# Editing a nanobody against a ferric uptake regulator

The surface this nanobody covers is mostly helical, a patch of leucine and phenylalanine side chains bordered by polar and charged residues. It belongs to the ferric uptake regulator of Cyclobacteriaceae, a Fur family transcriptional regulator.

Target sequence: MEKFKNILHVYGVRPNENRVLVLQLLTESKKAFSLCNLHQLFREKMDRTTVYRILILFTEKDILQKIPCTDGNLLFTLKTSNKEIINSPKFRCKCCQKVEVLPDLPVEYLNTLTGKNINPETIAIEGYCKDCHA

Starting nanobody: QVQLQESGGGLVQAGGSLRLSCAAAGRTSSLNFMGWFRQAPGKEREFVGTMHLIIGITYYADSVKGRFIISRDNAKNTVYLQMNSLKPEDTAVYYCAADENDLPYSKNMQYWGQGTQVTVSS

Predicted starting complex, target first:
Amino acid sequence: MEKFKNILHVYGVRPNENRVLVLQLLTESKKAFSLCNLHQLFREKMDRTTVYRILILFTEKDILQKIPCTDGNLLFTLKTSNKEIINSPKFRCKCCQKVEVLPDLPVEYLNTLTGKNINPETIAIEGYCKDCHA
Amino acid sequence: QVQLQESGGGLVQAGGSLRLSCAAAGRTSSLNFMGWFRQAPGKEREFVGTMHLIIGITYYADSVKGRFIISRDNAKNTVYLQMNSLKPEDTAVYYCAADENDLPYSKNMQYWGQGTQVTVSS
Repeated sequence: MEKFKNILHVYGVRPNENRVLVLQLLTESKKAFSLCNLHQLFREKMDRTTVYRILILFTEKDILQKIPCTDGNLLFTLKTSNKEIINSPKFRCKCCQKVEVLPDLPVEYLNTLTGKNINPETIAIEGYCKDCHA
Repeated sequence: QVQLQESGGGLVQAGGSLRLSCAAAGRTSSLNFMGWFRQAPGKEREFVGTMHLIIGITYYADSVKGRFIISRDNAKNTVYLQMNSLKPEDTAVYYCAADENDLPYSKNMQYWGQGTQVTVSS
């Protein structure tokens, strides 16, 4: 798809079919994925090493960010593209893995954190969305 | 929330072809998979094939690989099952299924159609 090839060029990544597919999935699904989950989805198309190298490349180029989860697995999601939304933590549903940008942290609360350079974009909150009742 | 309607079933001779359709309505934008399961009399429901609606990759049971082809329209609200080189063993009720999760080969799909009968005579 030409749109995703253009996005890869903007981030300094030479496009190919595999890279476009991974970018498309992460962009349109709005979910966090593990390497294992992505390997399963792409197993008819590319091997695990190819998936891993794409994820590392996209992370190095600031296309993706890593999100830790409480079970120790490392998840990947699209990095927030709007640079003005840096005070907004992310919510991740533990069941369906949907990722949502949450409202900004209150400025008064951030002001109580004097001497700490807090980046709310790196804050991930785990829970269950309305469609997933755990 | 999501309603699935199958069509295209019927009677066909062995070696023939048949095309099933499944139209999805409702809150379809959250779906990740649409596909097909089947159940023959006296047997458990079995996976036939699915398509990931975002990346277009298809997944098939070994028993149908090479004979069945899943496709979709541009709107992603309808998927098709093209069944070629049909065998009497393919006789079953075929169910459309859809899911919001990213687990290929899941037998626990969230949404199911009512089923359409496919009968392959020898």

At the start, Ile54, Ile55 and Ile57 of the binder's CDR2 loop cover the area around target Leu25 and Phe42. Binder Phe33, Tyr59 and Pro104 gather around target Leu41, while Asp102 in CDR3 forms a salt bridge with target Lys31. Numbering is sequential along each chain and follows no antibody scheme.

All structures here are modeled, and all binding outcomes are predicted from them rather than measured. Each trial edits the working design, the best so far, and is compared with it.

1. The F33I variant is predicted to bind better than the starting design. In CDR1, binder Phe33 rests against target Leu41, whereas the smaller isoleucine has no steady target contact. Binder Tyr105 also replaces Pro104 against target Gln40. The contacts do not readily explain the gain, but F33I is carried forward.

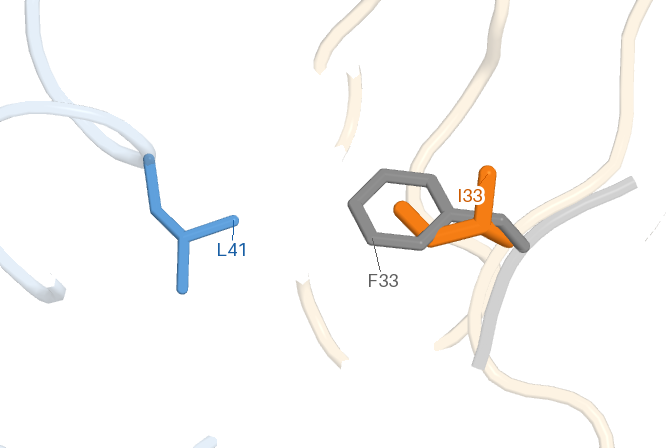
F33I beside target Leu41, with the old side chain gray, the new one orange and the target blue. Each close-up shows one of several predicted models, with close polar atoms joined by dashes; a bond that most other predictions lack is treated as absent in the text.

2. Together, E100R and D102W are computed to be strongly unfavorable. In CDR3, Arg100 keeps the backbone hydrogen bond to target Lys31 and reaches target Asp131. Trp102 still touches target Leu41 but gives up the Lys31 salt bridge and the packing against target Phe33. Losing that charge pair is a plausible cause, though the edits are not separated.

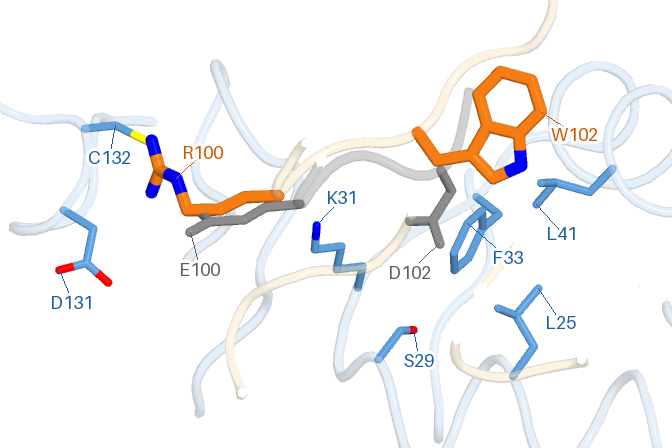
E100R and D102W among target Lys31, Phe33, Leu41 and Asp131.

3. For Y59L with Y105D, the predicted consequence is a large loss in binding. In CDR2, Tyr59 lies against target Leu41 and hydrogen-bonds to its backbone; leucine does neither, meeting target Arg43 and Glu44 instead. In CDR3, Asp105 loses the tyrosine's contact with target Gln40, and Pro104 leaves Leu41. Either edit could be responsible.

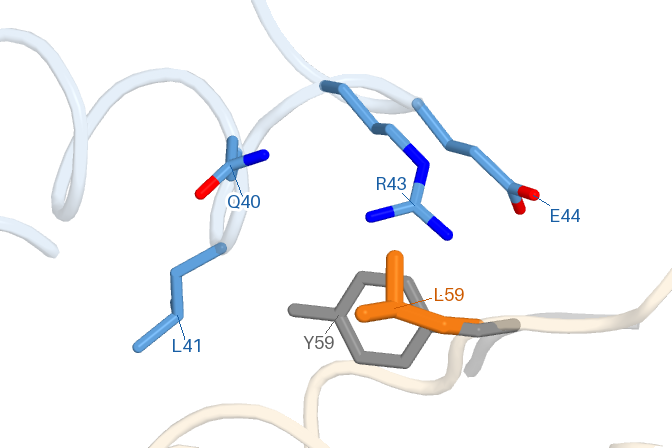
Y59L near target Gln40, Leu41, Arg43 and Glu44.

4. Against the target, the Q110R form is predicted to perform about as well as the working design. Gln110 in CDR3 has no stable contact, and the longer arginine only grazes target Asp131. Opposite charges seem to offer little when they hardly meet, and the edit is set aside.

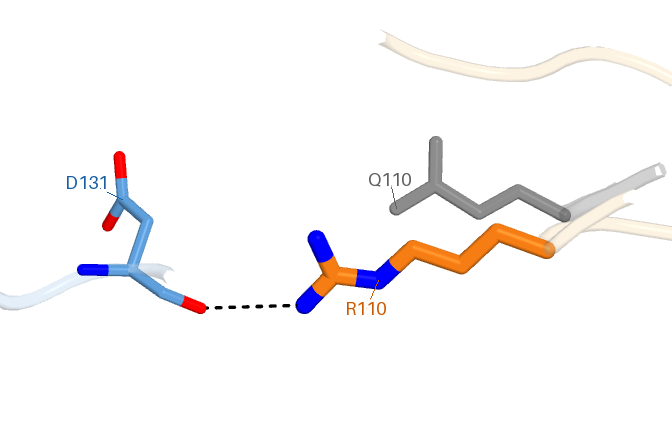
Q110R near target Asp131.

5. Carrying E100Y, the binder is expected to attach about as firmly as before. The hydrogen bond to target Lys31 survives, as a backbone bond can when the side chain changes, and the ring settles on target Asp131. Binder Arg27 and Asp102 gain polar contacts, while Ile54 loses its packing against target Gln24. The working design stays as it is.

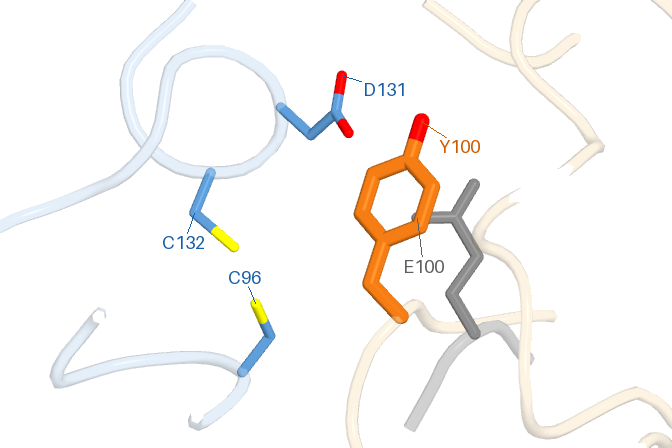
E100Y near target Cys96, Asp131 and Cys132.

6. Modeled binding of the L103H variant is roughly level with the working design. Leucine and histidine alike only brush target Gln40, so this CDR3 side chain probably contributes little. A new backbone hydrogen bond between binder Asp102 and target Asn37 brings no evident benefit, and the edit is not kept.

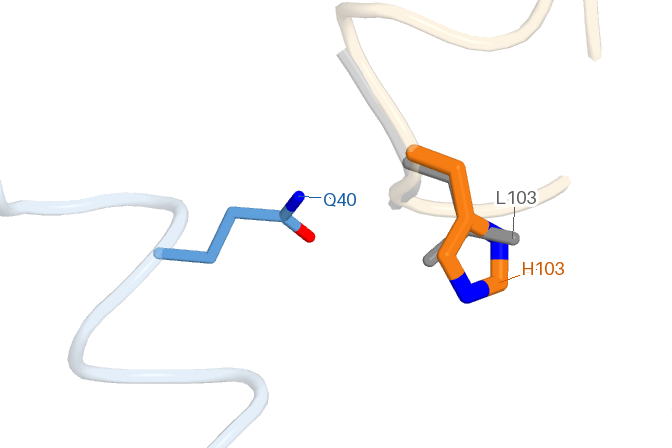
L103H beside target Gln40.

7. P104F is predicted to be strongly unfavorable. Pro104 in CDR3 sits against target Leu41, but with phenylalanine there is no reliable model of the complex from which to read contacts. The large ring may not fit, or the loop may need proline's restricted backbone.

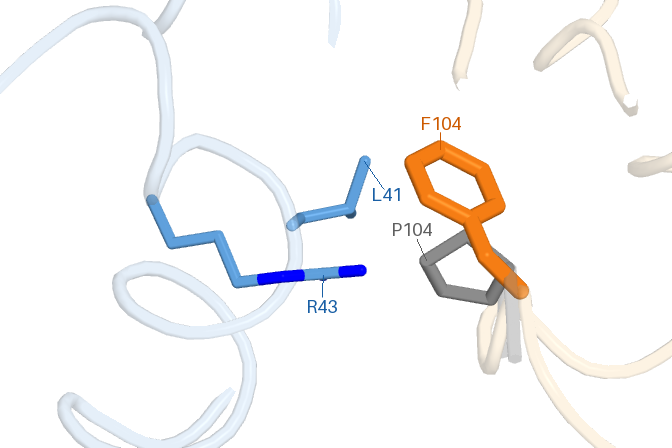
P104F with target Leu41 and Arg43.

8. For P104I, the computed effect on complex formation is a loss. Isoleucine still contacts target Leu41, yet binder Glu100 loses its backbone hydrogen bond to target Lys31, and binder Tyr105 leaves target Gln40. Both replacements suggest that proline shapes the loop in a way that hydrophobic bulk cannot.

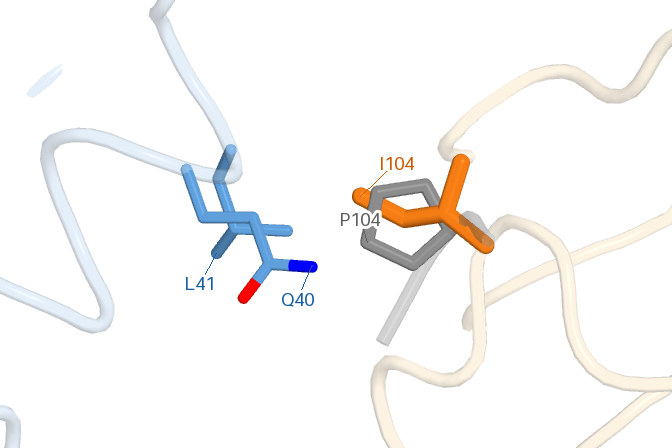
P104I beside target Gln40 and Leu41.

9. The N32S form is predicted to outperform the working design. Asn32 in CDR1 only skims target Ser29 and Lys31, whereas serine hydrogen-bonds to Lys31, perhaps because its shorter side chain places an oxygen more suitably. Binder Asp102 also gains a backbone hydrogen bond to target Asn37, and Pro104 regains target Gln40. N32S joins F33I in the working design.

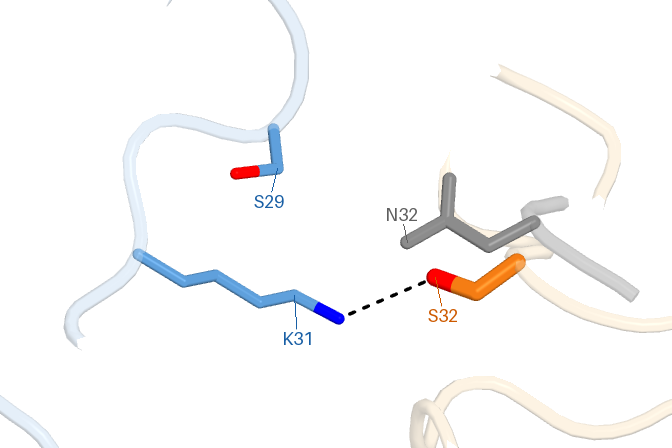
N32S beside target Ser29 and Lys31.

10. With Y59Q, the binder is expected to hold the target much less firmly. Glutamine preserves the hydrogen bond to the backbone of target Leu41 and adds one to target Arg43. However, the ring's packing on Leu41 is gone, and binder Pro104 comes away from target Gln40 and Leu41. Hydrogen bonding apparently cannot replace the aromatic surface.

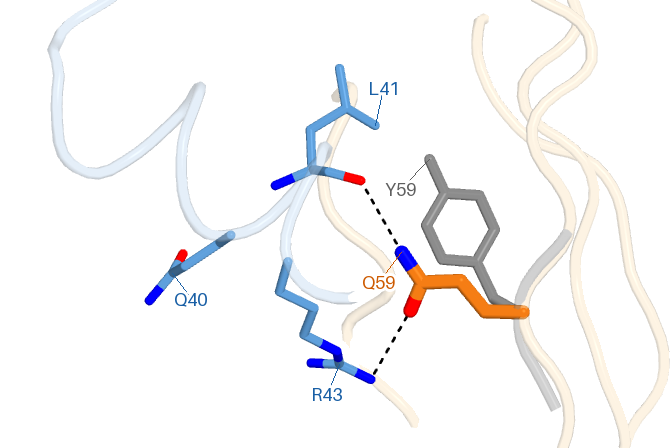
Y59Q near target Gln40, Leu41 and Arg43.

11. When E100Y and Q110R are examined together, the result is a predicted gain. Tyr100 keeps the backbone bond to target Lys31 and lies against target Asp131 and Cys132. Arg110 also reaches Cys132, and binder Ser30 hydrogen-bonds to Asp131. Each edit alone made little difference before N32S was present, so the benefit may depend on their pairing, on Ser32, or on both. The pair is carried forward.

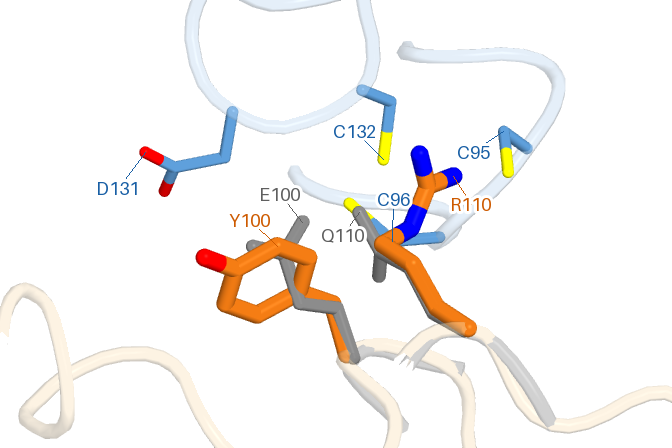
E100Y and Q110R near target Asp131 and Cys132, with the old binder laid onto the new pose.

12. Y59S is computed to be highly unfavorable. Serine retains a hydroxyl but seems too short to reach target Leu41, and both the tyrosine's hydrogen bond and its packing disappear. Binder Ile54, Asp102 and Pro104 also lose contacts. As with leucine and glutamine, removing the ring appears to unsettle the wider interface.

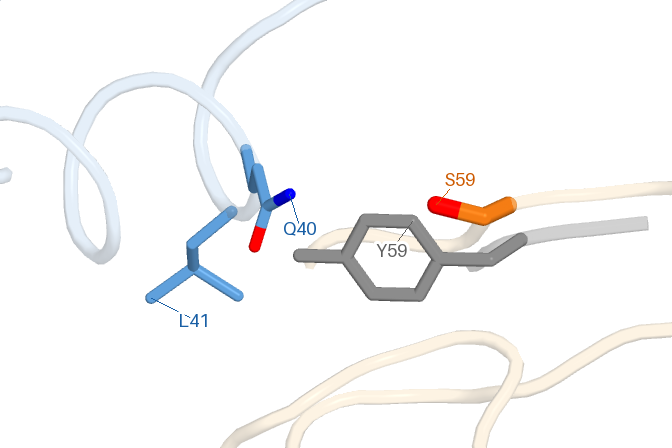
Y59S near target Gln40 and Leu41.

13. I55R brings a large loss in predicted binding. Ile55 in CDR2 nestles against target Leu25 and Phe42. Arginine gains a hydrogen bond to target Gln24 and a salt bridge with Glu28 but abandons Phe42, while binder Ile54 loses its backbone bond to Gln24 and its contact with Leu25. The new polar links probably cannot repay the disruption of this hydrophobic patch.

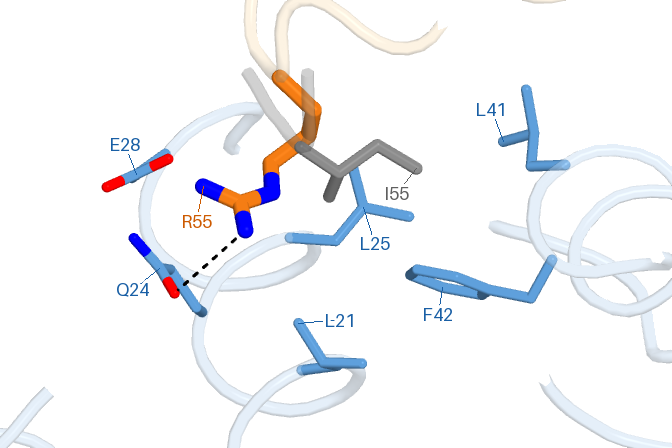
I55R among target Gln24, Leu25, Glu28 and Phe42.

14. The N101Y form is modeled as binding worse than the working design. Asn101 in CDR3 lightly touches target Lys31, Cys95 and Cys96, and tyrosine packs against both cysteines. Meanwhile, binder Ser30 and Tyr100 lose target Asp131, and Arg110 loses target Cys132. The ring seems to gain its place at their expense.

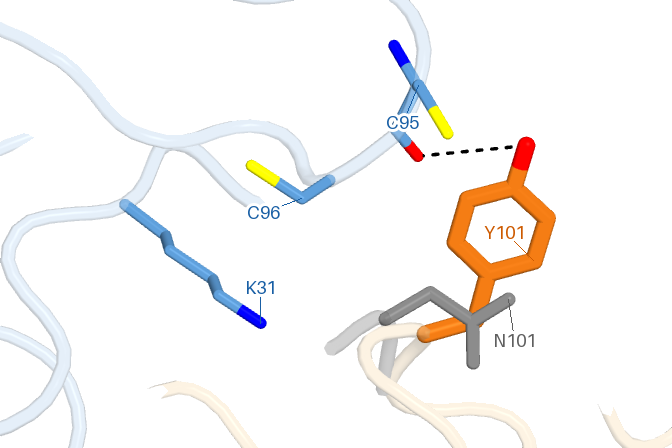
N101Y near target Lys31, Cys95 and Cys96.

15. Carrying Y100P and L103F, the binder is expected to attach less firmly. Pro100 keeps the backbone bond to target Lys31 but not the packing on Asp131 and Cys132, and binder Ser30 and Arg110 let go of that loop too. Phe103 rests on target Asn37, which leucine only grazed. The lost loop contacts may explain the result, although neither edit is tested alone.

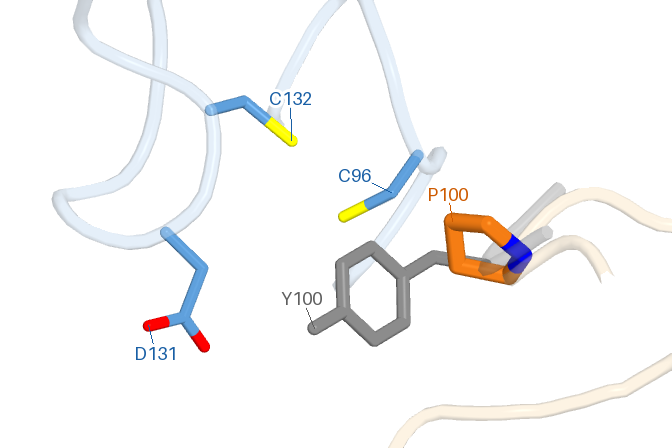
Y100P near target Cys96, Asp131 and Cys132.

16. For the variant with I54L and Y100E, predicted binding falls below the working design. Leu54 keeps the backbone bond to target Gln24 and the packing on Glu28 and Ser29, but loses Leu25. Glu100 no longer covers target Asp131 and Cys132, and the supporting contacts of binder Ser30 and Arg110 vanish. The cost could arise at either site.

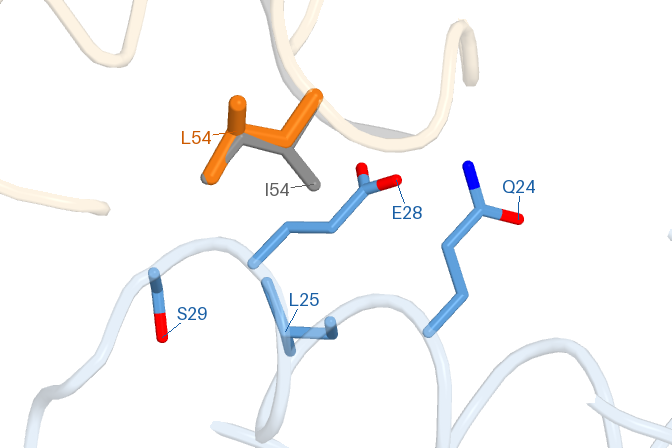
I54L among target Gln24, Leu25, Glu28 and Ser29.

17. Y111N has essentially no predicted effect. Tyr111 in CDR3 makes only glancing contact with target Asp131, and asparagine makes no lasting contact. An aromatic residue at the margin appears dispensable here, and the working design is unchanged.

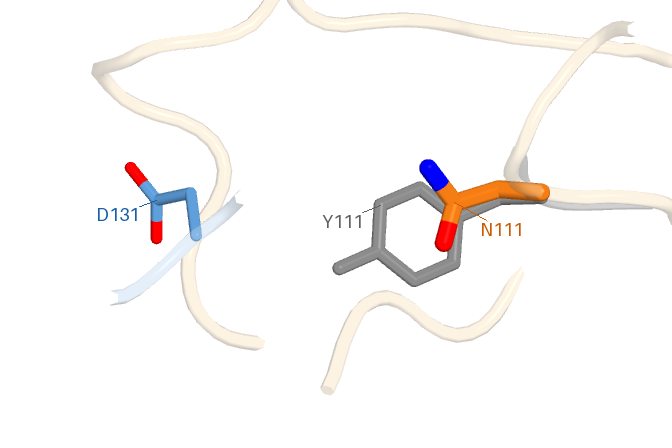
Y111N near target Asp131.

18. For I55W with D102S, the computed consequence is a large loss in binding. Binder Ile55's packing on target Leu25 and Phe42 is gone, as are Asp102's links to target Lys31, Phe33 and Asn37. The nanobody adopts a different pose, with both new residues near target Ile118. Those contacts belong to another site and cannot show which edit does more harm.

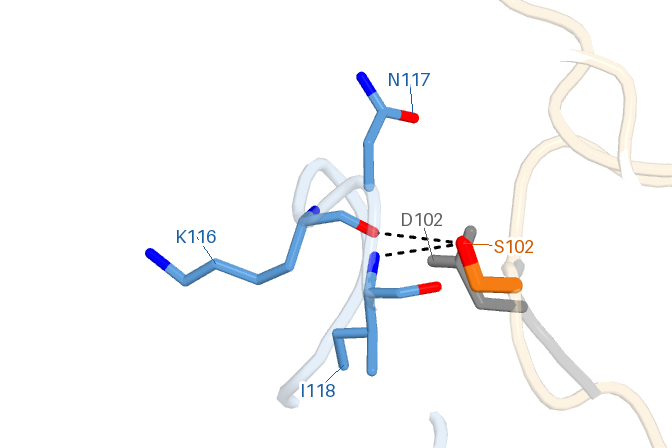
D102S with target Lys116, Asn117 and Ile118, the old binder laid onto the new pose.

The best design overall comes from trial 11 and carries N32S, F33I, E100Y and Q110R. It is predicted to bind far better than the starting nanobody, and its interface is modeled with confidence.

Final nanobody: QVQLQESGGGLVQAGGSLRLSCAAAGRTSSLSIMGWFRQAPGKEREFVGTMHLIIGITYYADSVKGRFIISRDNAKNTVYLQMNSLKPEDTAVYYCAADYNDLPYSKNMRYWGQGTQVTVSS

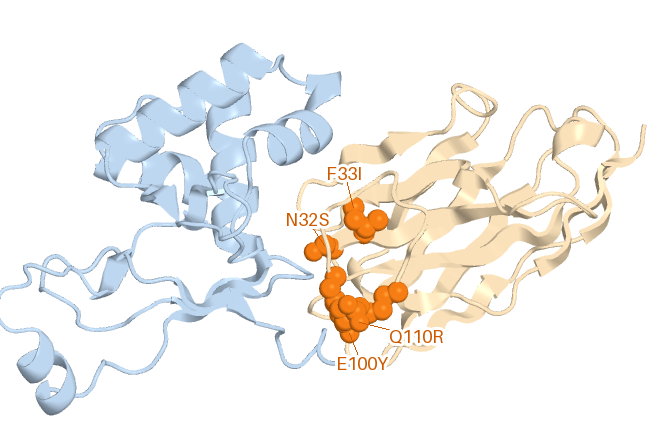
The whole final complex, with the target pale blue, the binder pale orange and side chains that differ from the start as orange spheres.

On the target's helices, the predictions favor closely fitted hydrophobic contacts. Binder Ile54, Ile55 and Ile57 cover the patch around target Leu25 and Phe42, while Tyr59 and Pro104 hold target Leu41. Position 59 does best with tyrosine, which supplies both a ring and a hydrogen bond, and position 104 with proline. Isoleucine is preferred to phenylalanine at binder position 33, for reasons the contacts leave unclear.

On the target's loops, the predictions favor a small polar Ser32 and an acidic Asp102 facing target Lys31, with binder Tyr100 and Arg110 together extending the interface over target Asp131 and Cys132. They argue against arginine at binder position 55, tyrosine at 101, and replacing Tyr59 or Pro104. Removing Asp102 also looks costly, though it is only tried alongside other edits. Across this surface, a new contact is seldom predicted to help when it displaces established ones.